Target, a bacterial PilZ domain-containing protein: MFSRKTNDLLFEFFDEERRAFFRVKPSSKKPITVSIGRNRYKVKDIGAGGMSIYRSVEDKGLERGKKYPFKITLPLINEVISGTFRIVDISDRAYHCIFVNLGIEKREKVHLFVLERQKEELRAKRTS

Starting nanobody: QVQLVESGGGLVQAGGSLRLSCAASRSVDHILIMGWYRQAPGKQRELVADINKYGKADYADSVKGRFTIARDNAKNTAYLQMNSLKPEDTAVYYCNAILLRTRLQELWGQGTQVTVSS

The site is mostly helical. It offers hydrophobic surface at target I104, L112 and L115, among the charged E108, E116 and K119, with loop residue I77 and strand residue E79 on one flank and R19 on another. Numbering runs sequentially along each chain, without an antibody scheme. All structures and binding effects here are computed, and none is measured. Each round mutates the parent, the best design so far.

Round 1 is Y54→F, which is predicted to impair binding severely. In the parent, this CDR2 tyrosine lies against target I77, E79 and L112 and hydrogen-bonds to E79. Phenylalanine keeps the ring, yet the variant cannot be placed reliably on the target, suggesting that the hydroxyl is an important anchor.

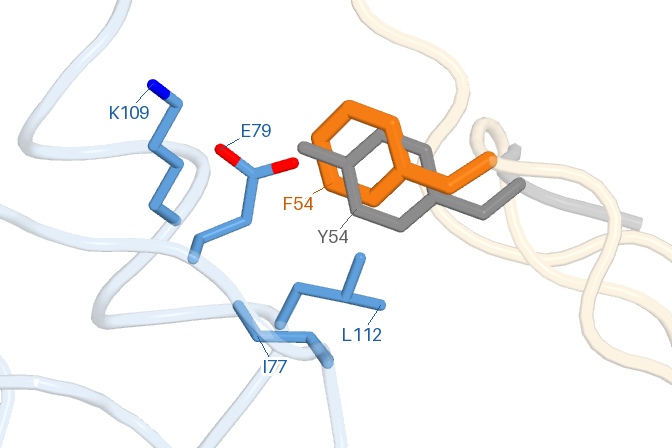
Y54→F beside target I77, E79, K109 and L112, with the old side chain gray, the new one orange and target residues blue. Only one of the repeated predictions is pictured each time, with dashes for its possible hydrogen bonds; the text follows the consensus of the predictions, so the two can differ.

In round 2, H30→M/T102→Y is far inferior by the score. H30 in CDR1 rests on target I104 and E108 and hydrogen-bonds to E108, while T102 in CDR3 only grazes target R107. No dependable complex emerges. Methionine cannot replace the hydrogen bond, but the bulky tyrosine could also be responsible.

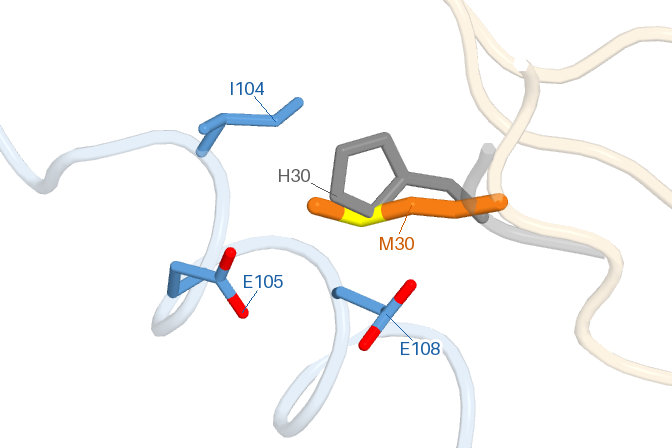
H30→M overlaid on the parent's pose, near target I104, E105 and E108.

Round 3, L32→Y/R103→H, is predicted to be highly damaging. CDR1's L32 nestles among target E108, H111, L112 and L115, and CDR3's R103 forms a salt bridge with target E17. Tyrosine may crowd the leucine's niche and histidine would weaken the charge pairing, but the variant's pose is too uncertain to tell.

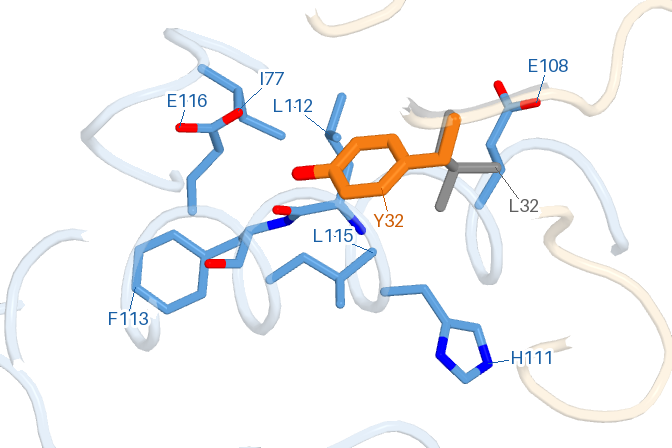
L32→Y overlaid on the parent's pose, among target E108, H111, L112 and L115.

Round 4 brings I33→P/D58→S and a steep fall in predicted binding. I33 in CDR1 covers target L112 and L115. D58 in CDR2 pairs with target K119, though it also sits near the like-charged E116. Proline could distort the backbone and serine gives up the salt bridge, so either might explain why no convincing pose remains.

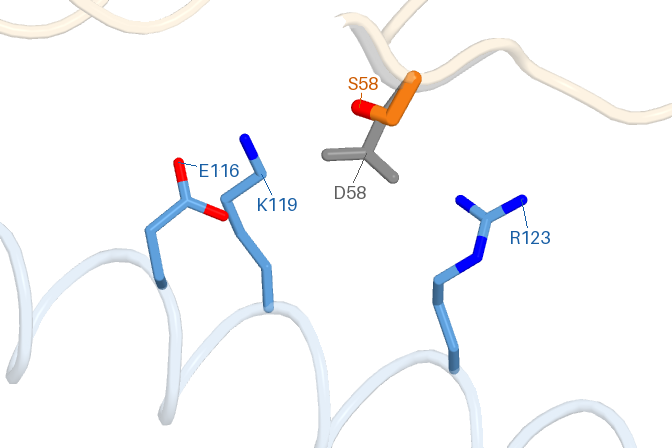
D58→S overlaid on the parent's pose, facing target E116, K119 and R123.

The mutation in round 5, L104→I, is predicted to impair binding greatly. This CDR3 leucine fits against target R19 and H111, and its isomer yields no trustworthy complex. Since hydrophobicity hardly changes, shape is the likely cause: isoleucine branches closer to the backbone.

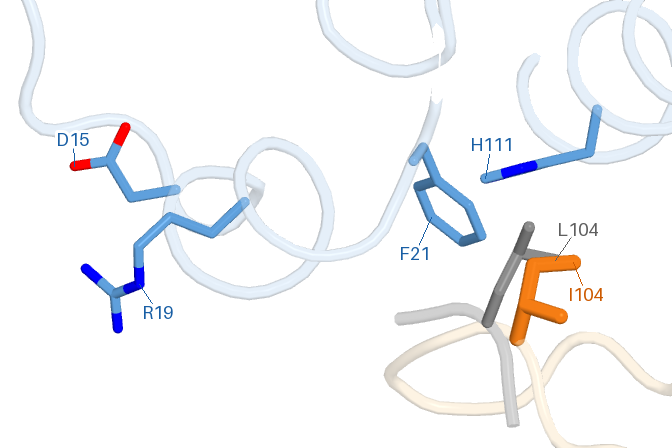
L104→I near target D15, R19, F21 and H111.

Round 6, I98→L, is predicted to improve binding, and the variant becomes the parent. Both side chains at this CDR3 position contact target L115. Leucine may meet that hydrophobic surface more comfortably, though the contacts alone do not explain the gain.

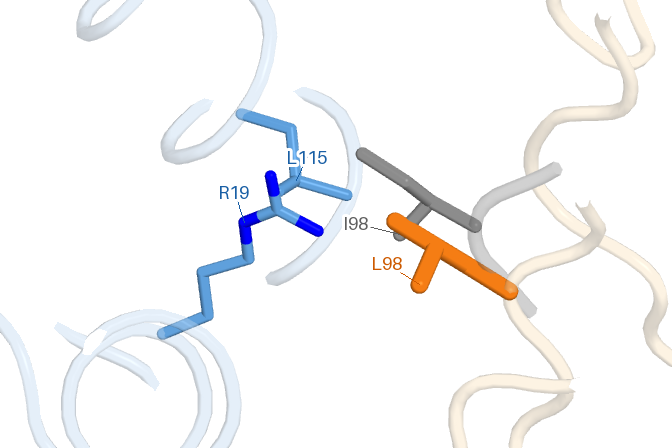
I98→L beside target R19 and L115.

In round 7, D50→W/Y54→M scores far below the parent. It removes the salt bridge from CDR2's D50 to target K119, along with Y54's ring and its hydrogen bond to target E79. The binding mode becomes uncertain. Losing the hydroxyl may be enough, as in round 1, so the tryptophan's effect is unknown.

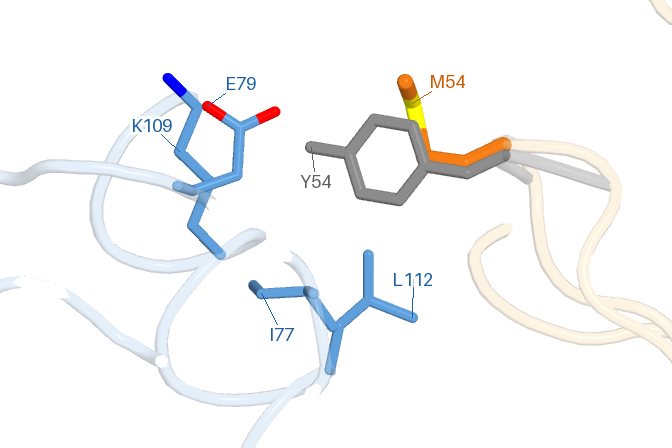
Y54→M overlaid on the parent's pose, near target I77, E79 and L112.

Round 8, T102→R/E106→N, is predicted to be advantageous, and both CDR3 mutations carry forward. Where T102 only brushed target R107, R102 makes a backbone hydrogen bond with it, and the binder's R101 gains one too. E106 had a backbone hydrogen bond with target E16 and a salt bridge to R19; N106 instead leans on target F14 and hydrogen-bonds to its backbone. The loop may be better seated, but neither mutation can be credited separately.

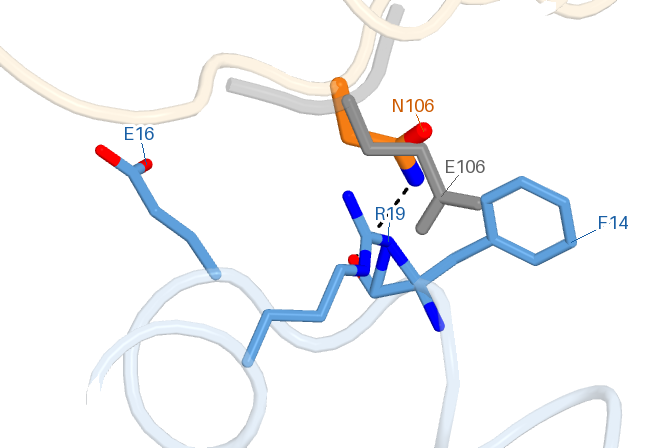
E106→N near target F14, E16 and R19.

Round 9 is D29→S, predicted to be tolerated with no real change, so the parent stays. Neither residue at this CDR1 position keeps steady contact with the target, which fits the neutral result. New packing between the binder's R103 and target E16 brings no evident benefit.

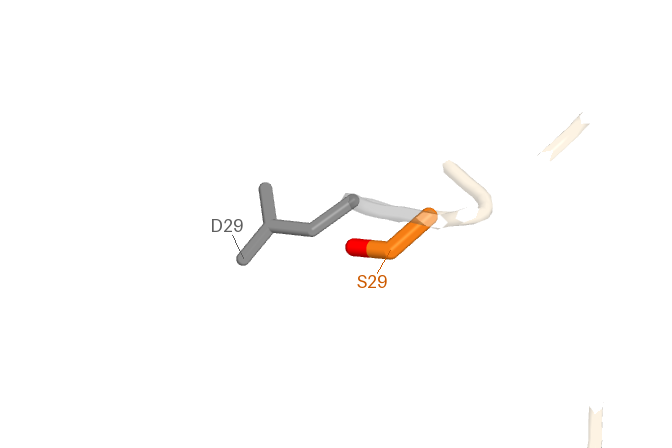
D29→S, with no target residue close enough to be drawn.

In round 10, N52→R/N106→F is predicted to impair binding sharply. CDR2's N52 hydrogen-bonds to target E116, and N106 to the backbone of target F14. Both small amides give way to much larger side chains, and no reliable pose is left to show which is at fault.

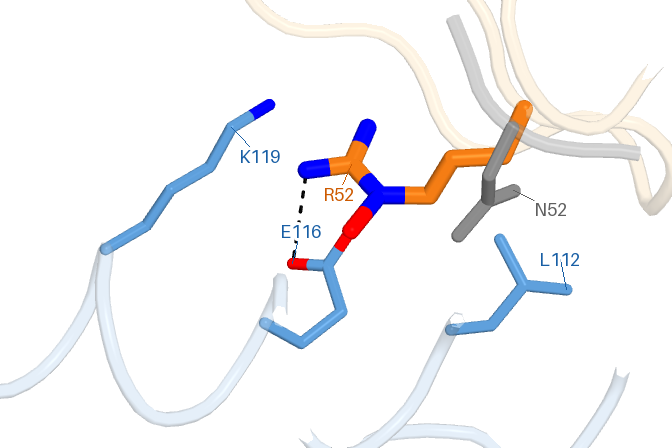
N52→R near target L112, E116 and K119.

Round 11, D58→Y/L100→R, is much inferior by the score. In this parent D58 forms salt bridges with target K119 and R123, while CDR3's L100 sits among target I104, R107, E108 and H111. Tyrosine loses the charge pairing, and arginine brings a positive charge into a leucine's place beside R107. Either could account for the unresolved complex.

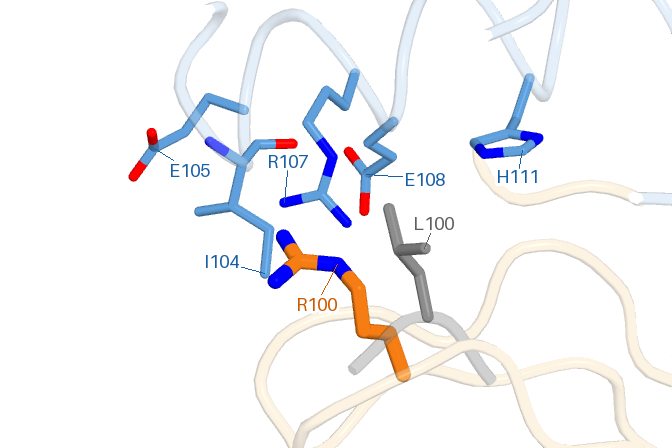
L100→R overlaid on the parent's pose, among target I104, R107, E108 and H111.

Round 12 takes N52→R alone, and it is predicted to be severely damaging. Arginine could in principle pair with target E116, asparagine's hydrogen-bond partner, yet no credible pose results. It may be too long, or repelled by nearby target K119. This mutation suffices to explain round 10, leaving N106→F unjudged.

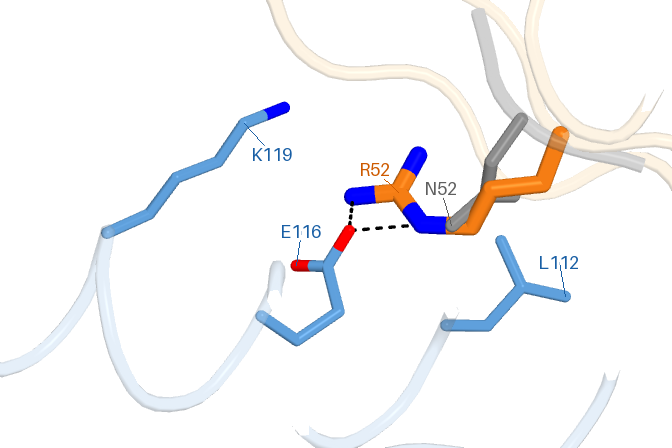
N52→R on its own, beside target L112, E116 and K119.

In round 13, D29→S/L98→Y is superior by the score and becomes the parent. S29 just reaches target E108. L98 touched target R19 and L115, whereas Y98 contacts only L115. Elsewhere the binder's I33 regains packing against target L112, R101 loses its bond to target R107, and K56 approaches the like-charged target K119. Because D29→S alone was neutral, the tyrosine probably drives the gain, perhaps through its broader surface, though these mixed contacts do not establish why.

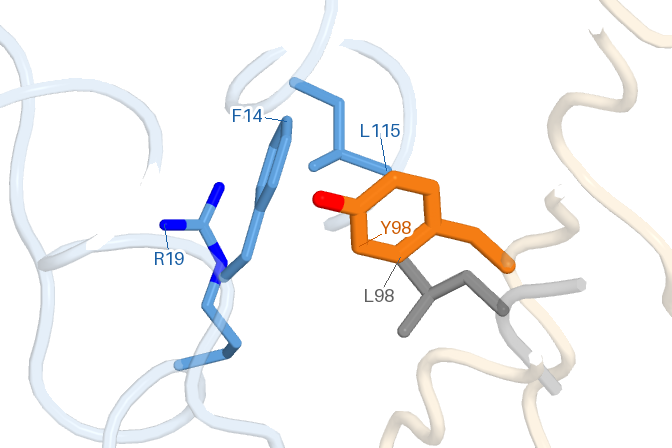
L98→Y near target F14, R19 and L115.

Round 14, R103→P/L104→D, is predicted to weaken binding drastically. R103 now only skims target R107, but L104 lies against target R19, H111 and L115. The variant finds no dependable placement. Aspartate would sacrifice hydrophobic packing despite the nearby R19, and proline may also bend CDR3 out of shape.

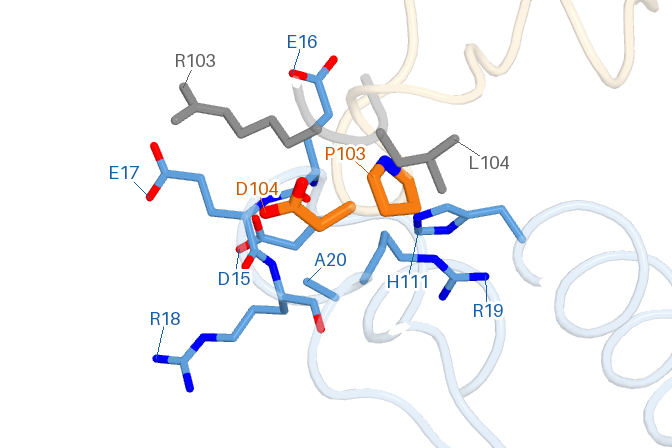
R103→P/L104→D overlaid on the parent's pose, near target E16, E17, R19 and H111.

For round 15, H30→R/Q105→I leaves predicted binding about level, and the parent is kept. R30 preserves the packing against target I104 and E108 and turns the hydrogen bond with E108 into a salt bridge. In CDR3, Q105 had marginal contact with target E16, and I105 has no steady partner. Position 30 seems to accept either polar partner for E108.

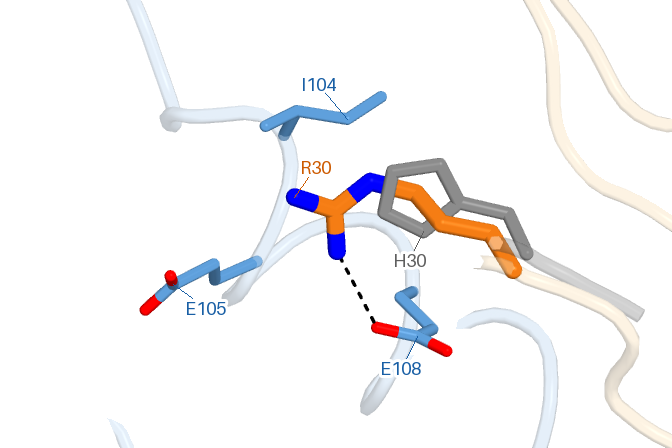
H30→R beside target I104, E105 and E108.

Round 16, L32→K/L104→H, is predicted to be very damaging. L32 contacts target E108, H111 and L112, and L104 contacts target R19, H111 and L115. With both leucines around H111 made polar, the pose is no longer well defined. Lost hydrophobic fit is a plausible cause, though the share of each mutation is unknown.

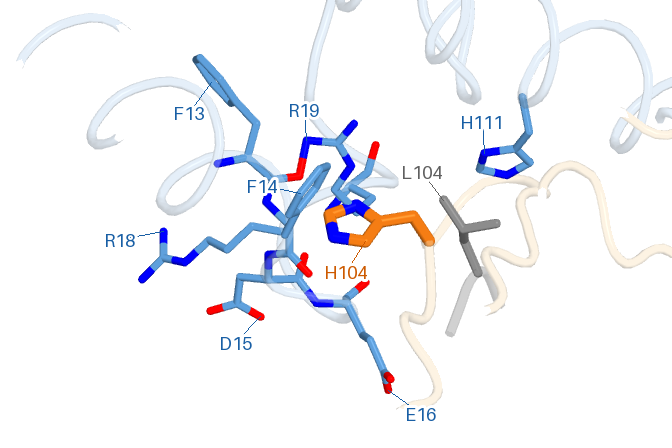
L104→H overlaid on the parent's pose, near target F14, R19 and H111.

In round 17, Y54→R/D58→R is far inferior by the score. R54 might pair with target E79 but lacks the ring that lay against target I77 and L112. R58 puts a positive charge where aspartate paired with target K119 and R123. Repulsion and lost packing are both plausible, with no reliable complex to distinguish them.

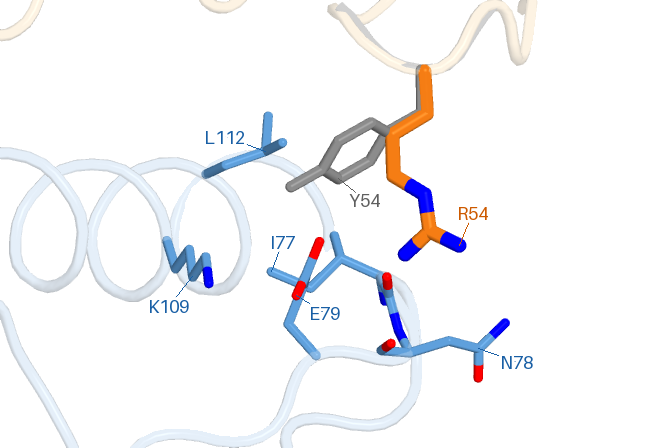
Y54→R overlaid on the parent's pose, near target I77, E79 and L112.

The best design is the round 13 variant, carrying D29→S/I98→Y/T102→R/E106→N relative to the start. It is far superior to the starting nanobody by the score, and its interface is modelled with confidence.

Final sequence: QVQLVESGGGLVQAGGSLRLSCAASRSVSHILIMGWYRQAPGKQRELVADINKYGKADYADSVKGRFTIARDNAKNTAYLQMNSLKPEDTAVYYCNAYLLRRRLQNLWGQGTQVTVSS

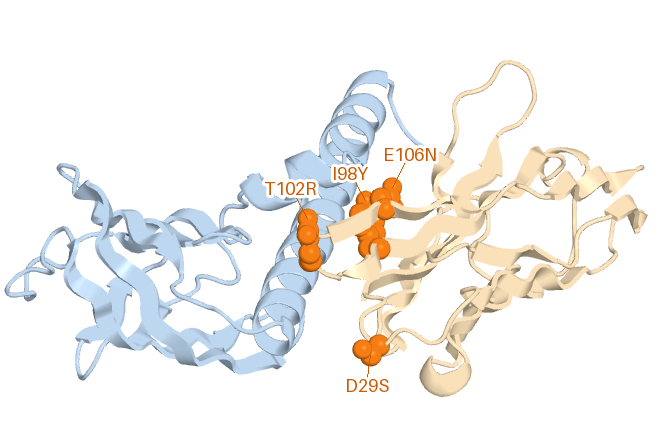
The final complex, with the target pale blue, the binder pale orange and the side chains that differ from the start as orange spheres.

For this target, the predictions favor well-fitted hydrophobic side chains on the helical face: binder L32, I33, L100 and L104 over target I104, H111, L112 and L115. Binder position 98, against target L115, does better with leucine than isoleucine and apparently better still with tyrosine. R102 and N106 help as a pair, although only R102 keeps a listed contact in the final complex, its backbone bond with target R107.

Around that core, they favor matched polar partners: binder Y54 with its hydroxyl for target E79, the compact N52 for E116, histidine or arginine at position 30 for E108, and acidic D50 and D58 toward the basic patch of K119 and R123. Binder K53 and K56 keep salt bridges to target E108 and E116, but are untested. The clearest mutations to avoid are Y54→F, L104→I and N52→R, each predicted to be damaging alone. Removing the CDR2 aspartates, making the core leucines polar and introducing proline also look risky, though that evidence comes only from paired mutations.